Q: A phenylalanine in a loop of the target, a DUF4276 family protein from Chlorobiales, lies against one helix of a 67-residue minibinder.

The target sequence is: MRRKRLFIWVEGHDDILFFNKIIRPIFRRRYDVVEVRQYAQMKKHKLEKLLLSLEELQADCLVVADIDFHPCVTSKKQYLSYRFPSVPPEKFVVVIQEIESWYLAGLTANRSKTLGVAPVRSTNQITKEIFIELKPRNHTKLGFMLEILKRYSIHTATQRNGSFKYFMNKHLLWSKDDHVTAG

The starting binder is: DEDARLVAEAEKAIDAGDAKKLFELAAKIKDEKKLKKIHKKLKEVGWKRNPNFANSEDGYPRWVPPQ

This is the structural model for those sequences.
Amino acid sequence: MRRKRLFIWVEGHDDILFFNKIIRPIFRRRYDVVEVRQYAQMKKHKLEKLLLSLEELQADCLVVADIDFHPCVTSKKQYLSYRFPSVPPEKFVVVIQEIESWYLAGLTANRSKTLGVAPVRSTNQITKEIFIELKPRNHTKLGFMLEILKRYSIHTATQRNGSFKYFMNKHLLWSKDDHVTAG
Amino acid sequence: DEDARLVAEAEKAIDAGDAKKLFELAAKIKDEKKLKKIHKKLKEVGWKRNPNFANSEDGYPRWVPPQ
Repeated sequence: MRRKRLFIWVEGHDDILFFNKIIRPIFRRRYDVVEVRQYAQMKKHKLEKLLLSLEELQADCLVVADIDFHPCVTSKKQYLSYRFPSVPPEKFVVVIQEIESWYLAGLTANRSKTLGVAPVRSTNQITKEIFIELKPRNHTKLGFMLEILKRYSIHTATQRNGSFKYFMNKHLLWSKDDHVTAG
Repeated sequence: DEDARLVAEAEKAIDAGDAKKLFELAAKIKDEKKLKKIHKKLKEVGWKRNPNFANSEDGYPRWVPPQ
């Protein structure tokens, strides 16, 4: 019986933290190995060679990217297909707007008050710049992100961010009341 | 430069309020940084964010023309 492996390729460090804490434990229910890897520090040709070798090992993958300045998801996915030609389009995960939107989405109103953060109804339009404006002054960005991850509610996040909800429904089974996903 | 030509055409589509044409042109642009010019032009002309642009589903334009 072959071990099931999943590689989740993300852009940067903040994505690594989020996926390792919140998402990886859920995928571990279906995969023997789940690795979250960063692609922003790799040359494109090196990353493509790695993706091809993972395909030969029959490992599954996901490639996570922000919407950036694209005017629609189709445009972003076409760009990603150009950049990563060996990745099937259904393996692309588009974050709207940026990973910071997904961070804030999981912070309940009560937990926002505890951290001194104005609660938000929707994070679909939250940029990293707005995230910094919302961050309490007594926290570094990283410190604030870590406090959010400790208190994260997946159910709340699916109610506040549409791209997160789409991702969870398409790729994962999840518990409605999770604050931190079980590993 | 094909991307520069596509951006110029996209800017015309923005001025004309032609969302379908904008989508078609933007999907052909390979240099992601050039999309920033399109984004700035949309804001300048007064296009609004589509409230249905909330998930990763295909087919929803991010922006709609001004009223």

How should I read what follows?

A: The structures and binding effects, however believable, are computed rather than measured. That phenylalanine is the target's F69. Residues mentioned here belong to the binder up to number 63 and to the target from I67 onward. Each mutant is built on the current lead, initially the starting binder, and compared with it.

Q: Binder A27 rests on target S75 and Q78, L42 has no steady contact, and R62 hydrogen-bonds to Q97 and the backbone of D68, H70 and P71. Do A to R at position 27, L to F at 42 and R to Y at 62 reduce affinity?

A: Yes, predicted affinity falls sharply. No reliable bound structure emerges, so the contacts cannot say which substitution is responsible.

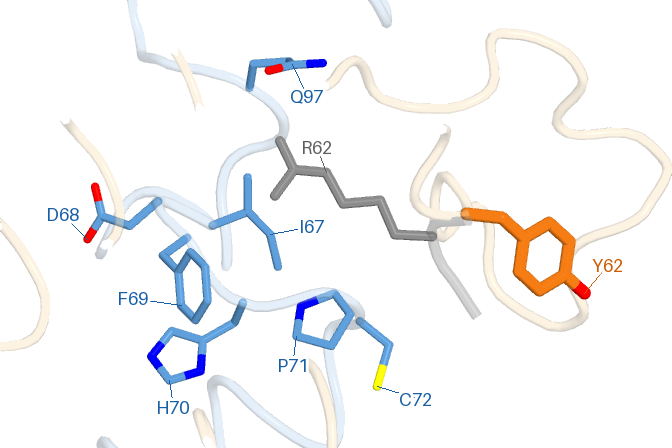
R to Y at position 62 beside target I67, D68, F69, H70, P71, C72 and Q97, with the old side chain gray, the new one orange and target residues blue. Throughout, dashed lines are the polar contacts of just the one model drawn; only those that persist from model to model count as bonds in the text.

Q: Binder A27 meets S75 and Q78, K36 lies against F69, and P61 grazes P71 and C72. Do A to Q at position 27, K to W at 36 and P to V at 61 push affinity up or down?

A: Far down, by prediction, and the binder's placement becomes uncertain. Both mutants so far enlarge A27, so space there may be tight, though neither isolates it.

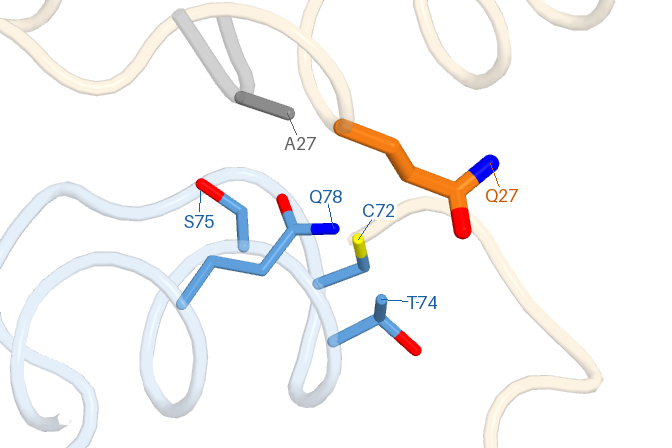
A to Q at position 27, with target C72, T74, S75 and Q78.

Q: Binder L35 sits against F69 and H70. Can a mutant with L to I at position 35 out-bind the current lead?

A: No, it is predicted to fall short. I35 touches the same residues, but hydrogen bonds from binder E32 to H70 and from R49 to the N124 backbone disappear. The branching of isoleucine may nudge the binder's seating in this sequence.

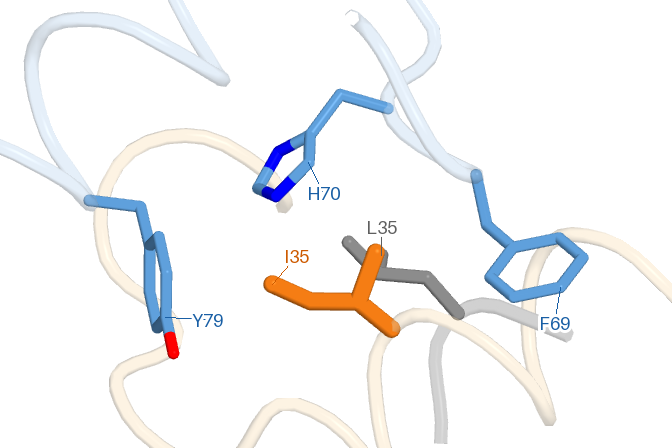
L to I at position 35, with target F69, H70 and Y79.

Q: Binder E32 forms a salt bridge with K76, bonds to H70, and touches Y79 and the like-charged D68. L35 meets F69 and H70, and E57 meets Y166. With E to L at position 32, L to F at 35 and E to F at 57, how would the binder fare?

A: Much worse than the current lead, the prediction says, with no trustworthy placement. Losing E32's polar bonds or crowding position 35 could contribute.

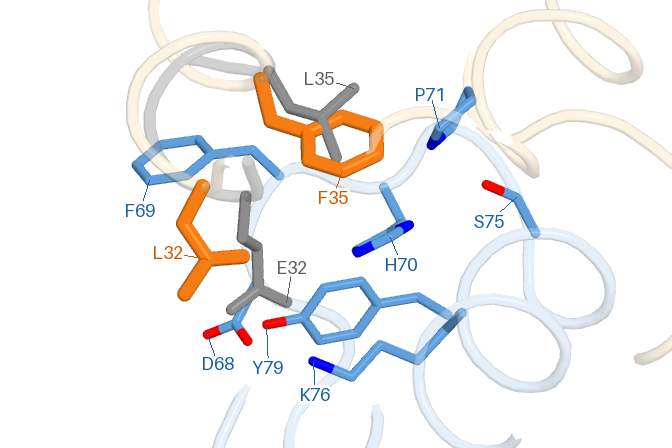
E to L at position 32 and L to F at 35, with target D68, F69, H70, K76 and Y79.

Q: Binder A54 pairs its backbone with G162 and S163, S56 bonds to the V94 backbone and touches Y166, and Y60 brushes P71 and C72. Should I prioritize A to S at position 54, S to F at 56 and Y to L at 60?

A: No, predicted binding falls. S54 has no steady contact, F56 keeps only Y166, L60 grazes C72, and R49 loses its bond to N124. The binder's loop probably loosens without those hydrogen bonds.

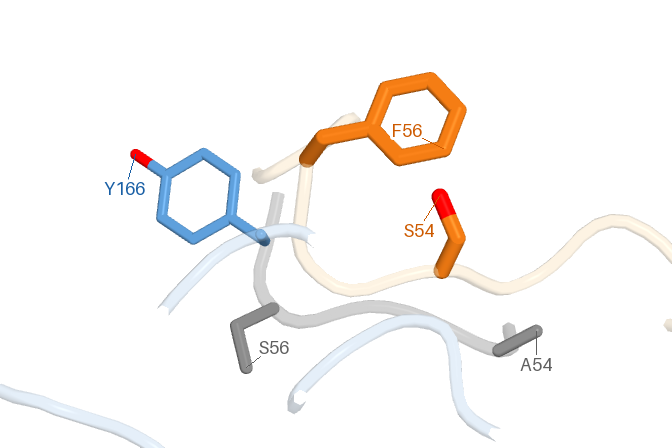
S to F at position 56 and A to S at 54 near target Y166, with the old binder laid onto the new pose.

Q: Binder K34 has no steady contact, F53 nestles against I67, C72 and I96, and P61 skims P71 and C72. Do K to E at position 34, F to Y at 53 and P to L at 61 reduce affinity?

A: No, they raise predicted affinity, and all three enter the current lead. Y53 lies against V73 and I96 and hydrogen-bonds to the V73 backbone, while L61 settles on P71. These gains plausibly outweigh hydrogen bonds lost from binder E32, R49 and S56, though the credit cannot be divided.

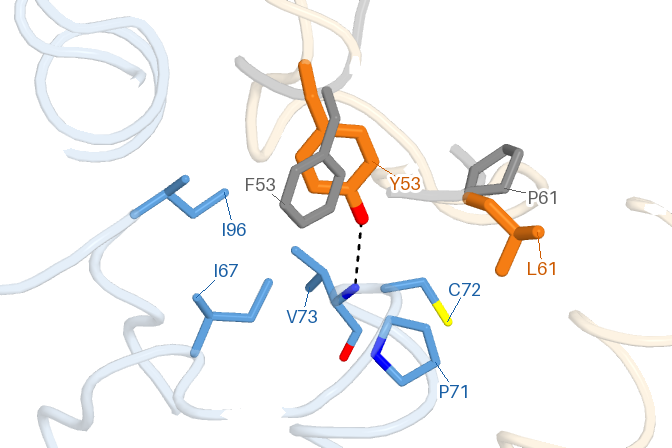
F to Y at position 53 and P to L at 61, with target I67, P71, C72, V73 and I96.

Q: Binder K36 leans on F69. Which way does K to F at position 36 move affinity?

A: Up, as modelled, and the substitution is carried forward. F36 also meets F69, and an aromatic ring probably suits that nonpolar partner better than a flexible, charged lysine. Nearby, binder L35 gains P71, while A26 loses its hold on P71 and S75.

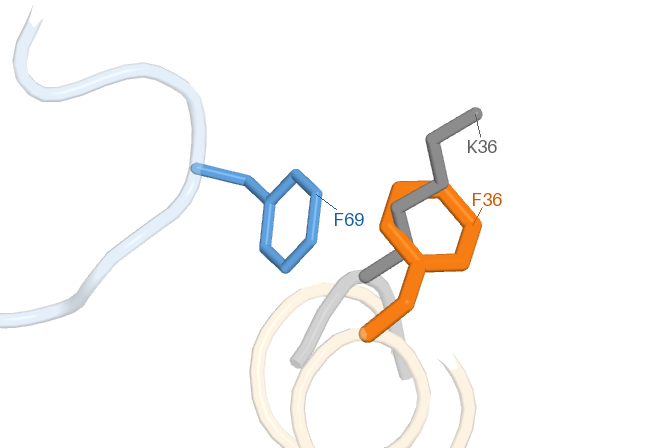
K to F at position 36, with target F69.

Q: Binder L35 now touches F69, H70 and P71, R49 bonds to Q97, and A54 pairs with the S163 backbone. Can L to F at position 35, R to K at 49 and A to R at 54 beat the current lead?

A: No, predicted binding falls far short. F35 touches H70, P71 and S75 but leaves F69, as does binder E32. K49 and R54 only brush the target. Lost hydrogen bonds and poorer coverage of F69 may both matter.

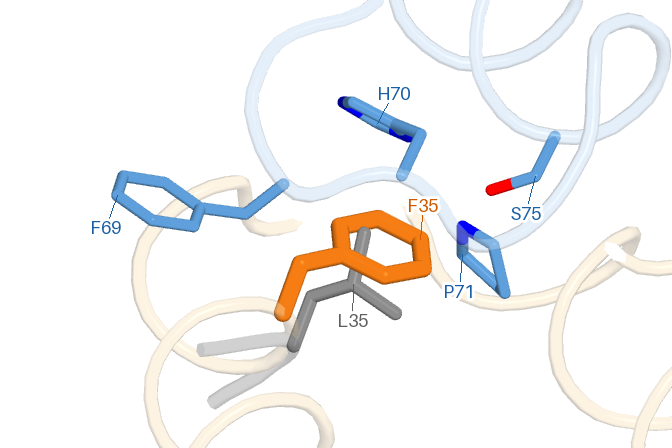
L to F at position 35, with target F69, H70, P71 and S75.

Q: Binder E32 touches F69 and Y79 and bonds to H70, L35 covers F69 through P71, and R62 holds Q97 and the target loop from I67 to P71. How would E to P at position 32, L to A at 35 and R to Y at 62 fare?

A: They are expected to bind far worse, and no dependable structure results. Proline may disturb the helix, alanine offers less nonpolar surface, and tyrosine may fit poorly where arginine sits.

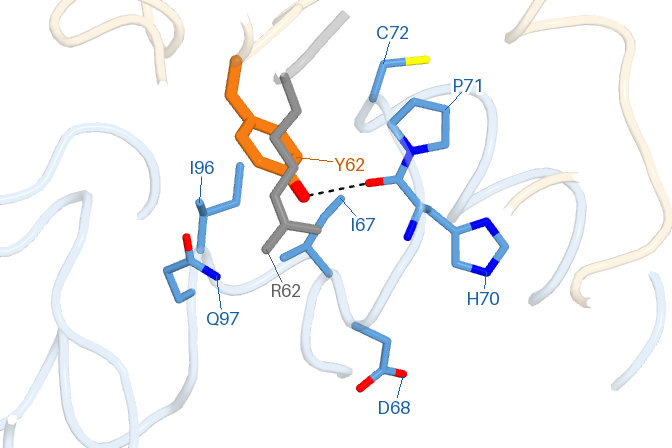
R to Y at position 62, with target I67, D68, H70, P71, C72, I96 and Q97.

Q: Binder F23 covers C72 and T74, H39 meets F69, and A54 bonds to S163. Are F to Q at position 23, H to V at 39 and A to N at 54 worth prioritizing?

A: No, computed binding drops steeply. The complex is too uncertain to read, although removing two rings from the interface is a plausible cost.

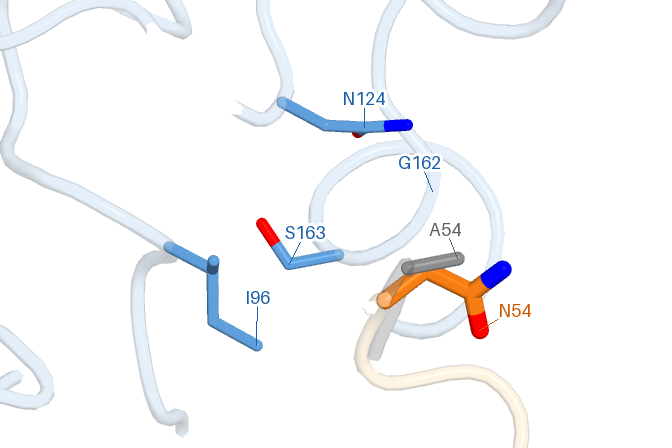
A to N at position 54, with target I96, N124, G162 and S163.

Q: Binder Y53 bonds to V73 and touches I96, S56 meets Y166, and Y60 grazes C72. Do Y to F at position 53, S to V at 56 and Y to K at 60 weaken binding?

A: Yes, greatly, in the prediction. F53 touches I67 and I96 but loses V73, whereas V56 keeps Y166 and K60 stays marginal. The missing hydroxyl is a suspect, though the other substitutions may contribute.

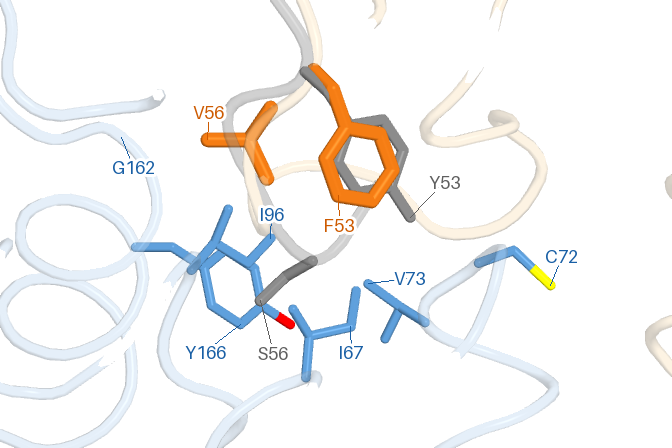
Y to F at position 53 and S to V at 56, with target I67, C72, V73, I96, G162 and Y166.

Q: Binder A26 skims P71 and S75, G59 has no steady contact, and R62 holds Q97 and the loop around H70. Do A to G at position 26, G to A at 59 and R to E at 62 send affinity up or down?

A: Steeply down, by prediction, with no credible placement. Glutamate may be unwelcome near target D68 and the backbone carbonyls, and adding or removing glycines could alter the binder's shape.

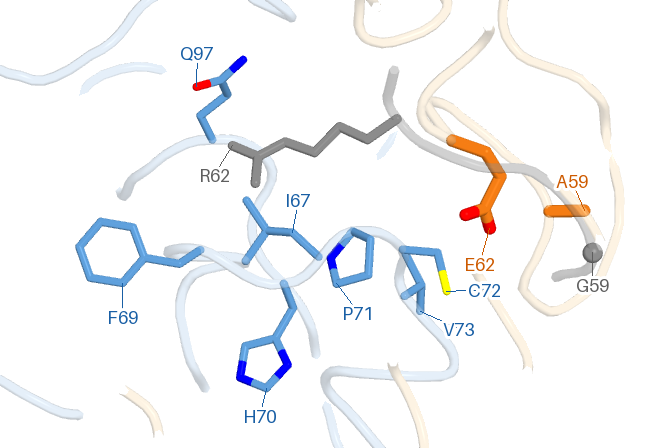
R to E at position 62 and G to A at 59, with target I67, F69, H70, P71, C72, V73 and Q97.

Q: Binder D58 just reaches V73. Can D to T at position 58 out-bind the current lead?

A: No, the prediction is roughly a tie, so D58 stays. T58 only brushes T74, suggesting that neither side chain contributes much here.

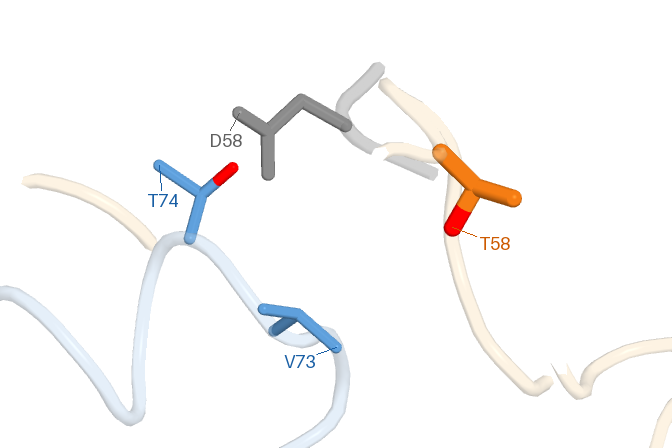
D to T at position 58, with target V73 and T74.

Q: Binder F36 meets F69, Y53 holds V73 and I96, and Y60 skims C72. Were the binder to carry F to I at position 36, Y to V at 53 and Y to F at 60, how would it compare?

A: Its modelled binding is far worse. The binder shifts: I36 keeps F69, V53 has no steady contact, and F60 lands on G162 and S163. Valine may be too short to anchor the loop, though it is not the only change.

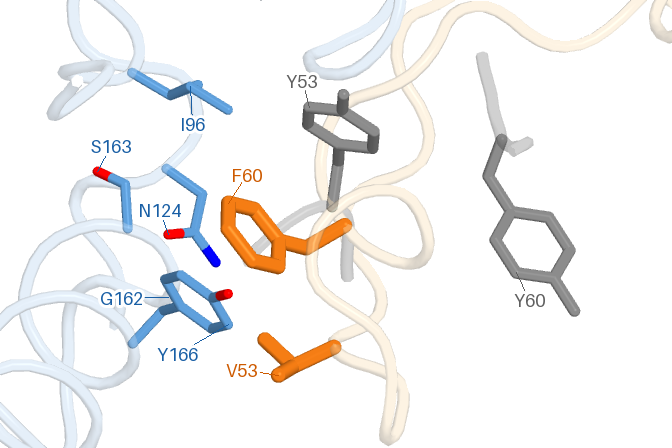
Y to V at position 53 and Y to F at 60 near target I96, N124, G162, S163 and Y166, with the old binder laid onto the new pose.

Q: Binder K30 grazes Q78 and Y79, L35 touches F69, H70 and P71, and K41 has no steady contact. Should I prioritize K to V at position 30, L to I at 35 and K to R at 41?

A: Yes, predicted binding rises, and this becomes the current lead. V30 rests on Q78 and Y82, I35 keeps F69 and H70, and R41 stays out of steady contact. Since isoleucine alone is unfavorable in the starting binder, V30's packing is a tempting explanation, but it is not isolated, and I35 now has different neighbors.

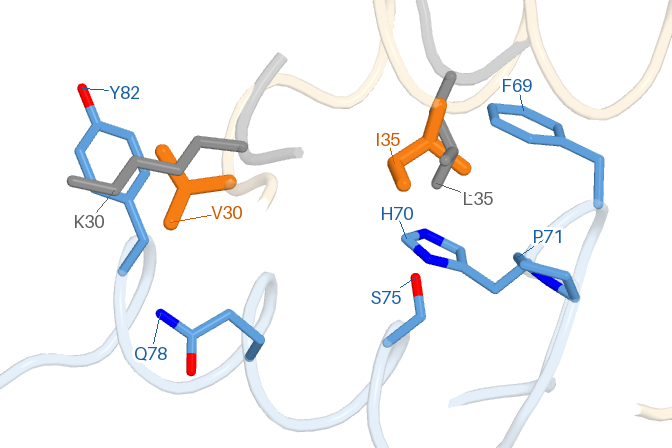
L to I at position 35 and K to V at 30, with target F69, H70, P71, S75, Q78 and Y82.

Q: Binder R62 lies against I67 and P71 and bonds to Q97 and the backbone of D68, H70 and P71. Does R to Q at position 62 alone reduce affinity?

A: Yes, it lowers predicted affinity. Q62 keeps H70, P71 and Q97 but loses the I67 packing and the D68 bond, so a less complete fit against this loop may be the cost.

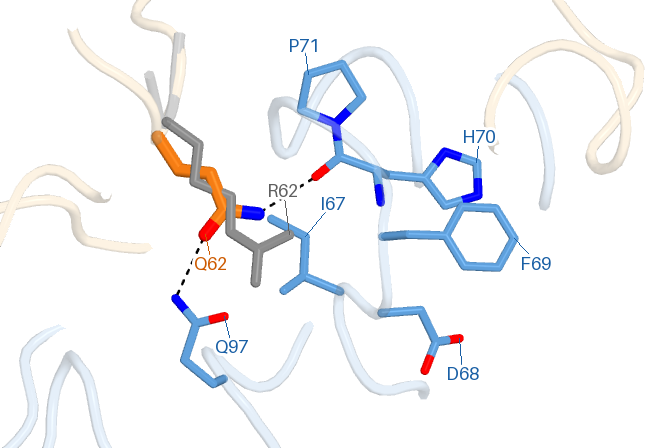
R to Q at position 62, with target I67, D68, F69, H70, P71 and Q97.

Q: Binder Y60 only brushes C72. Does Y to M at position 60 push affinity up or down?

A: Neither, it seems from the prediction, so Y60 stays. M60 is just as peripheral, which may explain the tie, although binder E32 regains its salt bridge with K76.

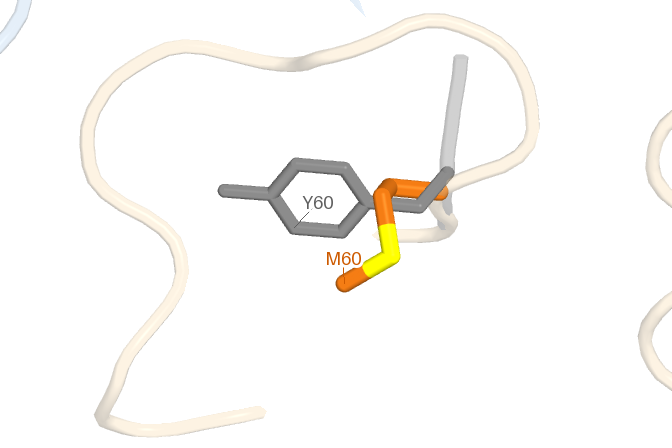
Y to M at position 60, with no target residue close enough to draw.

Q: Given binder R62's contacts with I67, D68, H70, P71 and Q97, can R to N at position 62 out-bind the current lead?

A: No, it is computed to be about level, and R62 stays. N62 keeps I67, the P71 backbone bond and Q97. It lacks the D68 and H70 bonds, so losing I67 may better explain glutamine's result. Contacts also move elsewhere, with binder A26 and A27 gaining some while Y53 loses V73 and V30 loses Q78, so that inference is tentative.

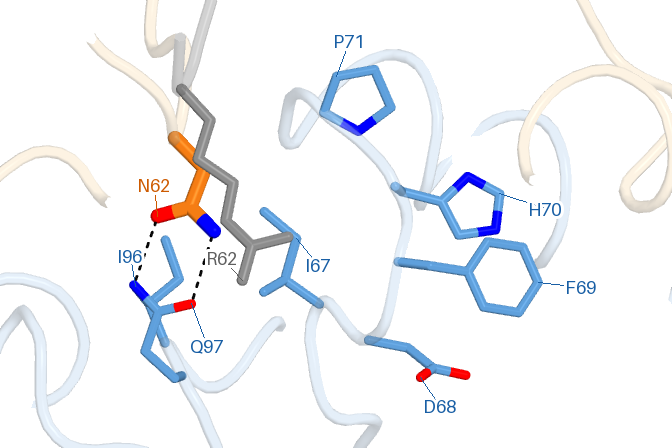
R to N at position 62, with target I67, D68, F69, H70, P71, I96 and Q97.

Q: Which design comes out best overall?

A: The one carrying V30, E34, I35, F36, R41, Y53 and L61. It is predicted to bind far better than the starting binder, with a confidently modelled interface.

Its sequence is: DEDARLVAEAEKAIDAGDAKKLFELAAKIVDEKEIFKIHKRLKEVGWKRNPNYANSEDGYLRWVPPQ

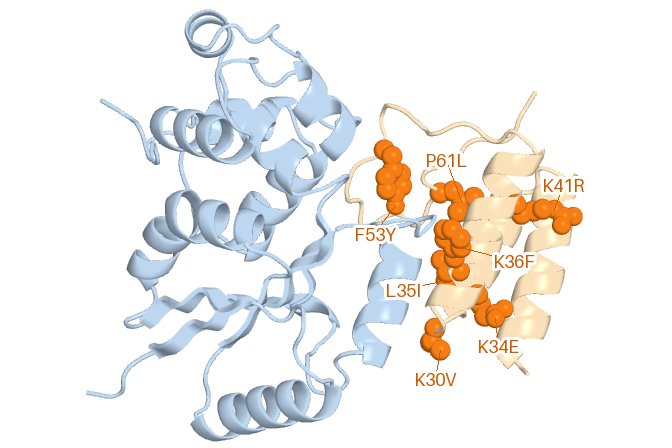
The final complex, with the target pale blue, the binder pale orange and side chains that differ from the start as orange spheres.

Q: What does this target want from a binder?

A: The predictions favor surrounding target F69 with binder E32, I35, F36 and H39, and phenylalanine at 36 is the one gain traced to a single substitution. They also favor nonpolar side chains at 23 against C72 and T74, at 30 against Q78 and Y82, and at 61 against P71, along with tyrosine at 53 reaching V73 and I96, though that evidence comes from combined substitutions. Position 62 suits a hydrogen-bonding side chain that reaches both I67 and Q97, either arginine or asparagine. Positions 58 and 60 appear to tolerate some change.

The predictions disfavor glutamine at 62. Less certainly, because other substitutions accompany them, they also argue against tyrosine or glutamate at 62, phenylalanine at 35, larger residues at 27 or 54, and giving up E32 or Y53.